Nanobody designs against an MTH865 family protein from Haloarchaeobius

The starting design is a 122-residue nanobody that sits on a largely helical, nonpolar patch of its target, a Haloarchaeobius MTH865 family protein. All structures and binding effects here are computed rather than measured.

Target sequence: MDDDAVERELRAQLTAALESAEYPVADPFDLVPAIPGGPQTRFEVGEERYSAMELAVRLADYQSFPYESVDEVVDDVIAAMREEGLL

Starting design: QVQLVESGGGSVQPGESLRLSCQASGRYDWLYSMAWYRQAPGKQRELVARIDFEDSTDYGDSAWGRFTISRDNTRNTVYLQMTSLNVEDTAVYYCNGRGVFPSRRGGGFDYWGRGTQVTVSS

A model of the two together, with the target as the first chain:
């Protein structure tokens, strides 16, 4: 699977998980509990799979609250995953 | 905020068993680990047992072979089954929860219960 397809599919998954929050969100405690599947929600990244909890732990230092929209959050999550080598 | 409440403490004789419970409540359930610590008078607080969100466990030296930590995610509850208790196990037992993000109120990543007393005496 090429890298553009992996990112596109991941963006769709992240958007679906994070769009239920009430934007703007001021901190992680208003964003993370809104994920409908909870901490065990899975995100597929190529052949790898991460839970929402694993990503929250690995990416905790990359937060840039407040976020005005789901697109802002997803952009930051994608950028953080690239920085951590998960993409 | 996460609030932790311990129960199940009490007085027992050497050789008996107790089961401690810690129930987590509040609007955030996402604790990446929960643990039991204990503190006897005049001693530093020490780890007894820890369980993470994937059910991986870690035990302190004091618990070796006698204590078992388990989790019931349906009830947001962690248990410590203590067997073969002896007088050196007398302490206040504290529930700890480790969050993913720092607390809004300060104090870092940890949440602590108020503790439950366990007393082992003849």
């Amino acid at each position: 699977m090429d890298d553009d397809a992996v990112e596109r599919e991941l963006r769709a998954q992240l958007t679906a998980a994070l769009e239920s929050a009430e934007y703007p969100v001021a901190d992680p405690f208003d964003l993370v509990p809104a994920i409908p599947g909870g901490p065990q929600t899975r995100f597929e990244v190529g052949e790898e799979r991460y839970s929402a909890m694993e990503l929250a732990v690995r990416l905790a230092d990359y937060q840039s609250f407040p976020y005005e929209s789901v697109d802002e959050v997803v952009d930051d999550v994608i950028a953080a995953m690239r920085e951590e080598g998960l993409l | 905020q996460v609030q932790l409440v311990e129960s199940g403490g009490g007085s027992v004789q050497p050789g008996e068993s107790l089961r401690l419970s810690c129930q987590a409540s509040g609007r955030y359930d996402w604790l990446y680990s929960m643990a039991w610590y204990r503190q006897a008078p005049g001693k530093q607080r020490e780890l007894v047992a820890r369980i993470d969100f994937e059910d991986s466990t870690d035990y302190g030296d004091s618990a070796w072979g006698r204590f078992t930590i388990s989790r019931d995610n349906t009830r947001n509850t962690v248990y410590l089954q203590m067997t073969s208790l002896n007088v050196e196990d007398t302490a206040v037992y504290y529930c700890n929860g480790r969050g993913v993000f720092p607390s809004r109120r300060g104090g870092g990543f940890d949440y602590w219960g108020r503790g439950t007393q366990v007393t082992v005496s003849s």

Numbering is sequential along each chain. In the binder's CDR1, W30 lies against target V32, G38, P39, A52 and M53, and Y32 against target V57. In CDR2, F53 meets target M53 and E54, while the binder's own E54 sits near that same negative charge. In CDR3, V100 covers target A56 and V57, and F101 reaches target P28, F29, V32, A56, A60 and Q63. Binder R104 rests on target F29 and forms salt bridges with D27 and D30.

(1) D29E and F109L change binder residues that have no steady target contact. Predicted affinity is about the same, so the starting design stays. The longer E29 reaches target P39, L109 meets target F29, and binder F101 adds target P33, without evident benefit.

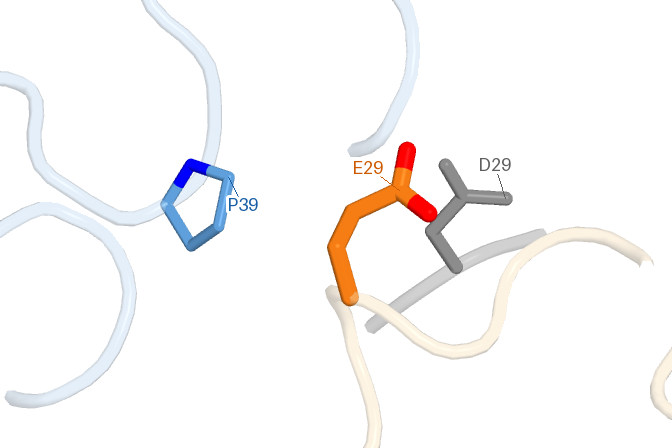
D29E near target P39, with the old side chain gray, the new one orange and the target blue. These views use one predicted model apiece and draw its polar contacts as dashes; the description keeps to bonds found in a majority of the models.

(2) L31Q replaces a leucine that grazes target M53, and E54G removes the acid near target E54. Together they are expected to lower affinity and are dropped. No reliable pose emerges. Any relief of charge repulsion may be outweighed by losing the leucine or loosening CDR2 with glycine.

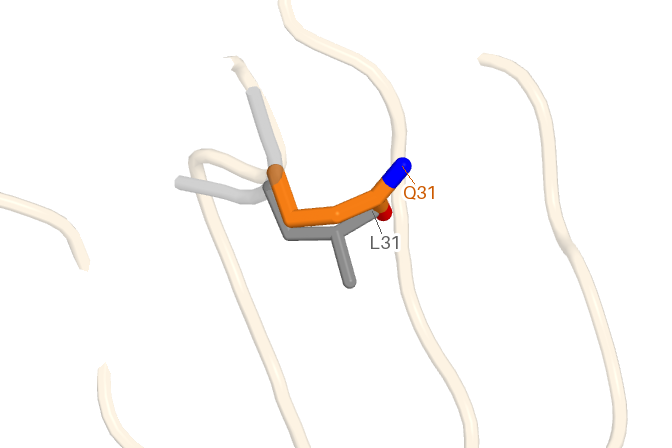
L31Q, with no target residue close enough to draw.

(3) R27Y replaces an arginine that brushes target F29 and P33, D29E lengthens an unengaged acid, and P102N replaces a proline skimming target F29. In the modelling, the set appears roughly neutral and is not kept. Y27 lies against target F29 and P33, E29 meets target P39, N102 makes a backbone hydrogen bond to target Q63, and binder W30 adds target I35. These gains leave the flat result unexplained.

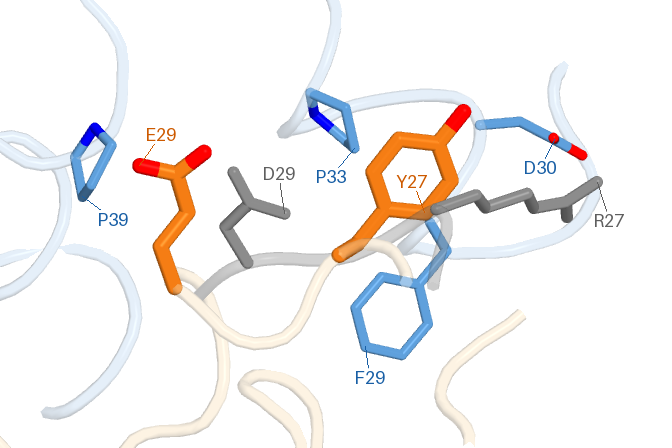
R27Y and D29E with target F29, D30, P33 and P39.

(4) L31G, Y32F and E54Y alter the light touch on target M53, the ring on target V57 and the acid near target E54, respectively. Predicted affinity worsens, and the starting design stays. The binder has no dependable placement. Both designs that change L31 and E54 fare worse, though neither separates their effects.

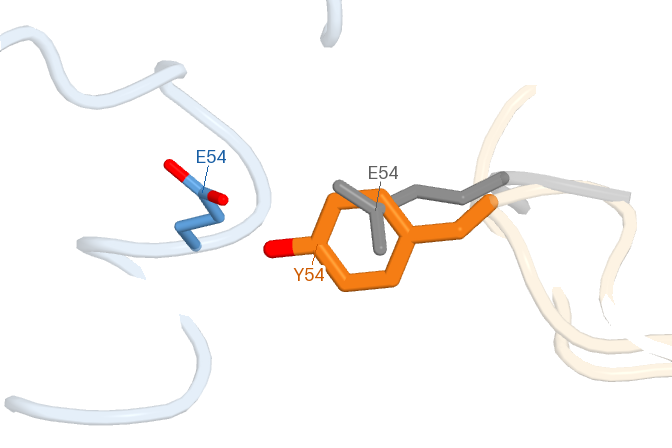
E54Y, overlaid on the earlier pose, beside target E54.

(5) R27Y and D29E return, at the light contact with target F29 and P33 and at the unengaged acid, joined by R105S at another position without steady contact. They are expected to raise affinity, making this the best design so far. Y27 and E29 repeat their design 3 contacts, while S105 stays free. Binder Y32 gains target M53, and the two E54 residues separate. The contrast with design 3 suggests that removing R105, retaining P102, or both matter here.

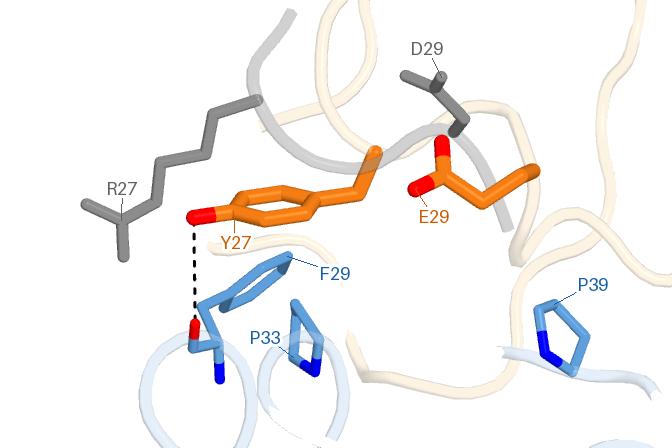
R27Y and D29E with target F29, P33 and P39, the earlier binder overlaid on this design's pose.

(6) F53Y adds a hydroxyl to the ring on target M53, G99V adds a side chain where there is no steady contact, and P102N replaces the proline grazing target F29. The combination appears to boost modelled binding and is carried forward. Y53 keeps target M53, and N102 brushes target P28 and Q63. Binder V99 and Y111 now meet target F29, while R104 loses both F29 and its salt bridge to target D27, and Y32 leaves target M53. Better nonpolar cover for F29 may explain the gain, though no mutation is isolated.

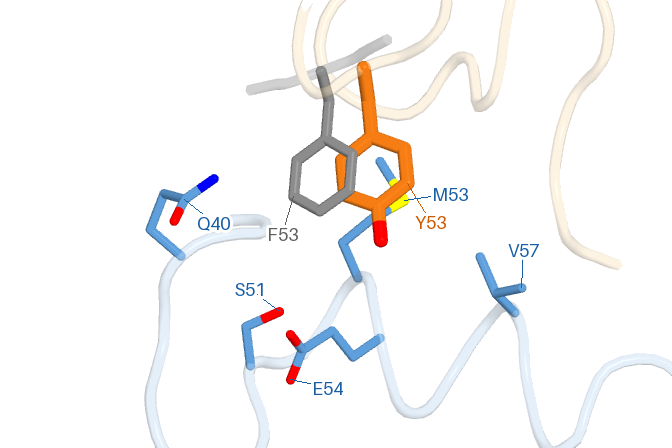
F53Y with target Q40, S51, M53, E54 and V57.

(7) Y53H changes the ring on target M53, R104F replaces a now unengaged arginine, and Y111G removes a ring from target F29. Predicted affinity falls sharply, and design 6 stays. No convincing pose is found. Uncovering F29 is a plausible cause, but either other mutation could contribute.

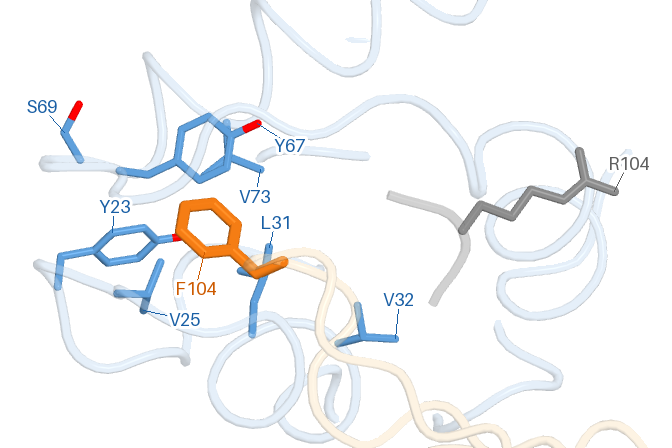
R104F, overlaid on the earlier pose, with target residues including Y23, V25, L31 and Y67.

(8) E29L and Y111L put leucine in place of the residues touching target P39 and F29, respectively. The pair is expected to lower affinity greatly and is dropped. The binder cannot be placed with confidence. Leucine may lack the tyrosine's reach, or suit position 29 less well than an acid whose tip can face water.

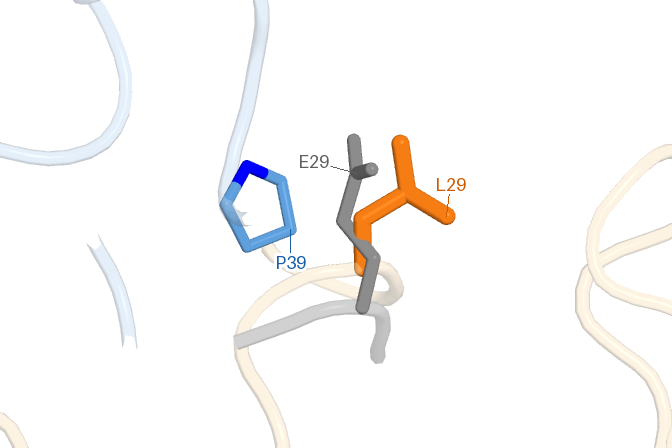
E29L beside target P39.

(9) W30A removes the ring spanning target V32, P33, G38, P39, A52 and M53. F101M replaces the ring on target P28, F29, V32 and P33, and S105L changes a free serine. Modelled binding appears severely compromised, with no reliable pose, and design 6 stays. Losing both broad aromatic contacts probably strips out the interface's hydrophobic core.

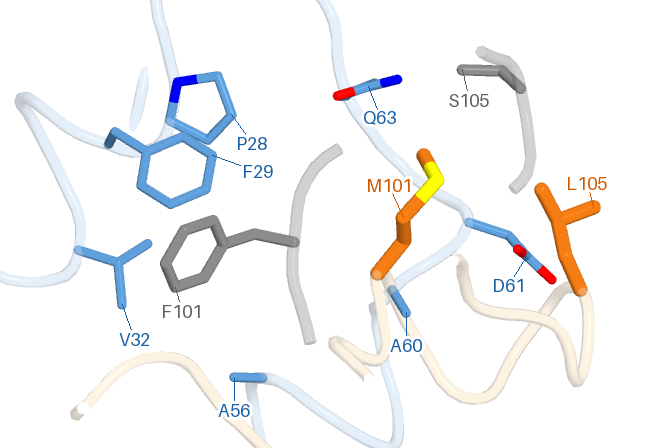
F101M and S105L, overlaid on the earlier pose, with target residues including P28, F29, V32 and A56.

(10) Y27G removes the ring on target F29 and P33, and Y111V shortens another residue on F29. Predicted affinity is far worse, and neither is kept. No pose is well supported. The exposed target phenylalanine may need broader surfaces than glycine and valine offer at these positions.

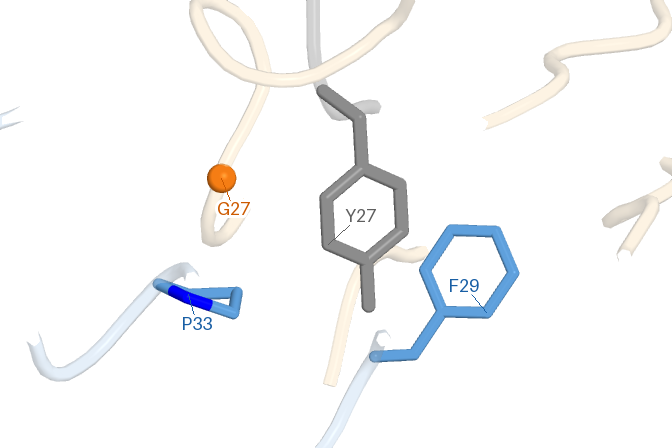
Y27G with target F29 and P33.

(11) Y27W enlarges the ring on target F29 and P33, and L31W enlarges the leucine grazing target M53. These are expected to reduce affinity steeply and are dropped. The binder's placement becomes uncertain. Two more tryptophans may crowd CDR1 and disturb how it presents W30.

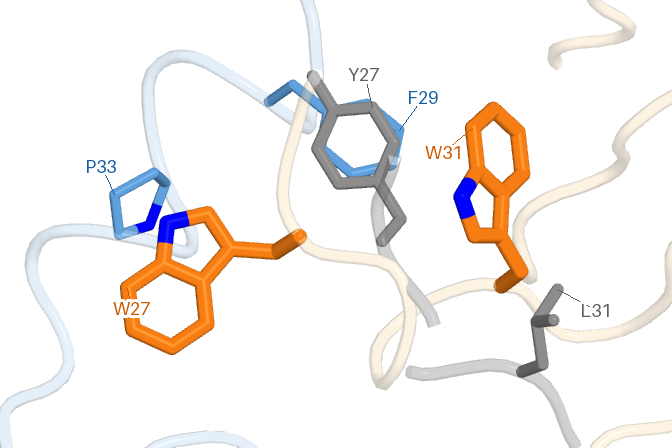
Y27W and L31W with target F29 and P33.

(12) W30Y and F101W resize the central rings, which share target V32 and P33, while N102W adds bulk at a light contact with target P28 and Q63. Computed binding appears far weaker, and design 6 stays. With no trustworthy pose, the inference is tentative: aromatic character alone seems insufficient, although W102 could itself be responsible.

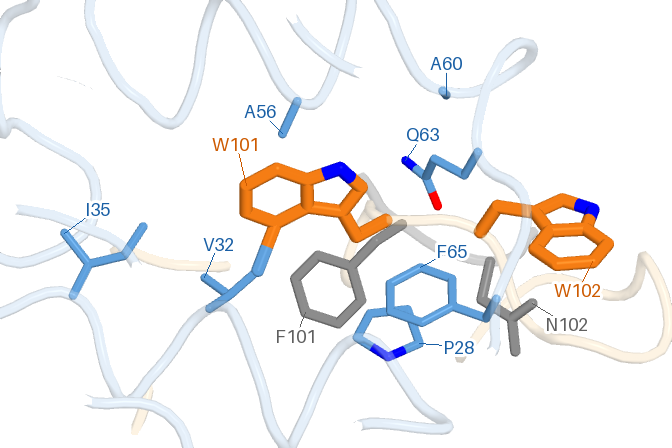
F101W and N102W with target residues including P28, V32, A56 and Q63.

(13) Y27F removes the hydroxyl from the ring on target F29 and P33, E29M removes the charge by target P39, and W30I shrinks the residue spanning target V32, P39, M53 and their neighbours. Predicted affinity drops heavily, and the set is discarded. No clear pose emerges. Losing tryptophan's broad face is the likeliest cause, though it is not tested alone.

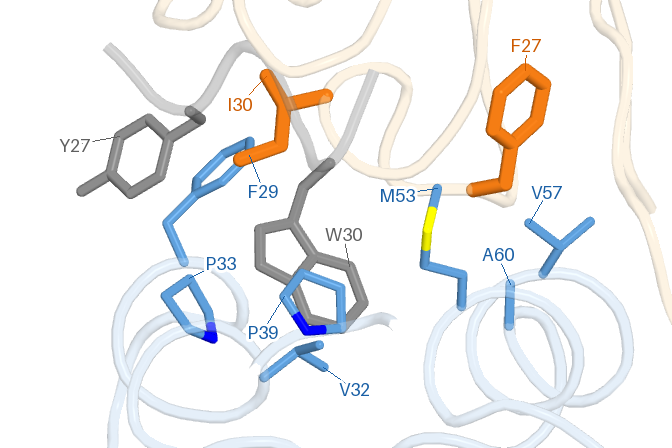
W30I and Y27F with target residues including F29, V32, P33, P39 and M53.

(14) Y53S removes the ring on target M53, and R104N replaces an arginine lacking steady contact. They are expected to weaken affinity greatly and are not kept. No dependable pose is found. Serine is probably too short to cover the methionine, but design 7 also changes both positions, so an indirect role for R104 remains possible.

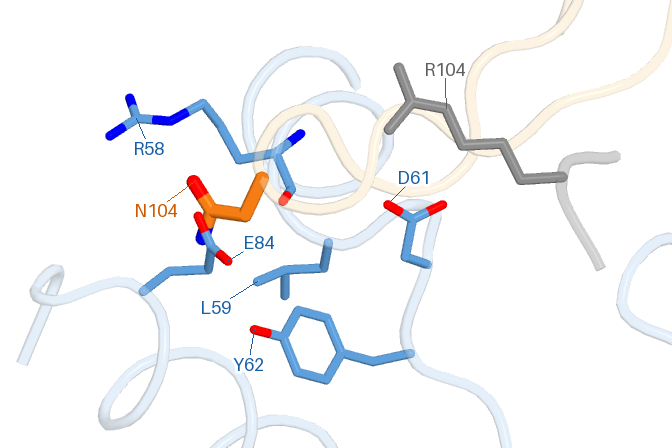
R104N, overlaid on the earlier pose, with target R58, L59, D61, Y62 and E84.

(15) Y28F changes a tyrosine without steady target contact, and V100P replaces the valine on target A56 and V57. The pair appears to strengthen modelled binding, giving the best design so far. P100 keeps the valine's contacts, F28 remains unengaged, and binder Y32 regains target M53. Proline may stiffen CDR3 in a suitable shape, or F28 may adjust CDR1.

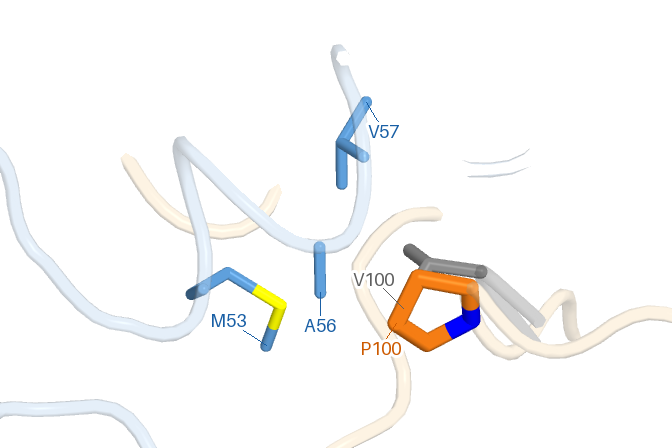
V100P with target M53, A56 and V57.

(16) G108A and F109L change residues with no steady contact, and Y111H changes a ring on target F29. Predicted affinity is roughly maintained, so design 15 stays. H111 only brushes F29, while L109 now lies against it, perhaps compensating.

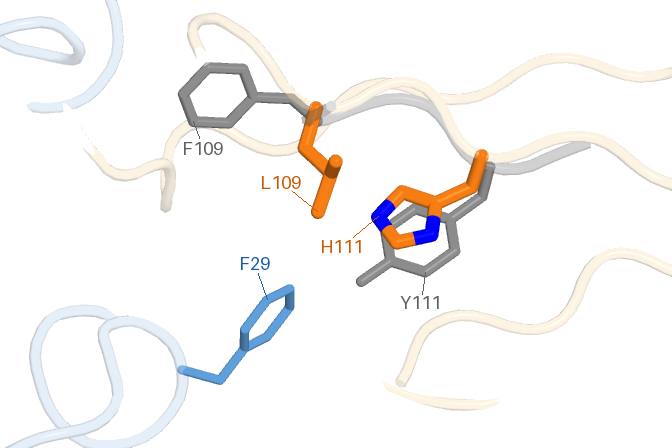
Y111H and F109L with target F29.

Design 15 is the best overall, carrying R27Y, Y28F, D29E, F53Y, G99V, V100P, P102N and R105S. It is predicted to bind far better than the start, with moderate confidence in its interface.

Final design: QVQLVESGGGSVQPGESLRLSCQASGYFEWLYSMAWYRQAPGKQRELVARIDYEDSTDYGDSAWGRFTISRDNTRNTVYLQMTSLNVEDTAVYYCNGRVPFNSRSGGGFDYWGRGTQVTVSS

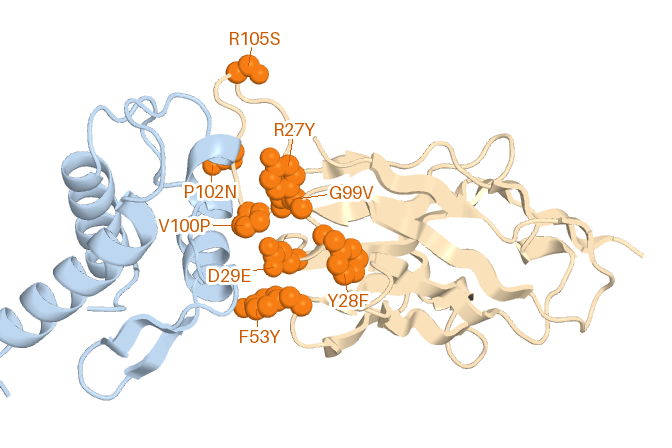
The final complex, target pale blue and binder pale orange, with side chains that differ from the start as orange spheres.

The predictions favor a nonpolar interface built around binder W30 and F101, which meet over target V32 and P33. Target F29 is surrounded by binder Y27, V99, F101 and Y111, with framework Q1 joining in. Favored side chains include tyrosine at 27 and 32, phenylalanine or tyrosine at 53 against target M53, and compact valine or proline at 100 against target A56 and V57. Glutamate at 29 has the length to reach target P39, while the starting salt bridge to target D27 appears dispensable.

The predictions argue against resizing the central rings, crowding CDR1 with tryptophans, replacing binder L31 and E54 together, or trimming the residues around target F29 without supplying other cover. Because every design changes several residues, these preferences are firmer for combinations than for any single position.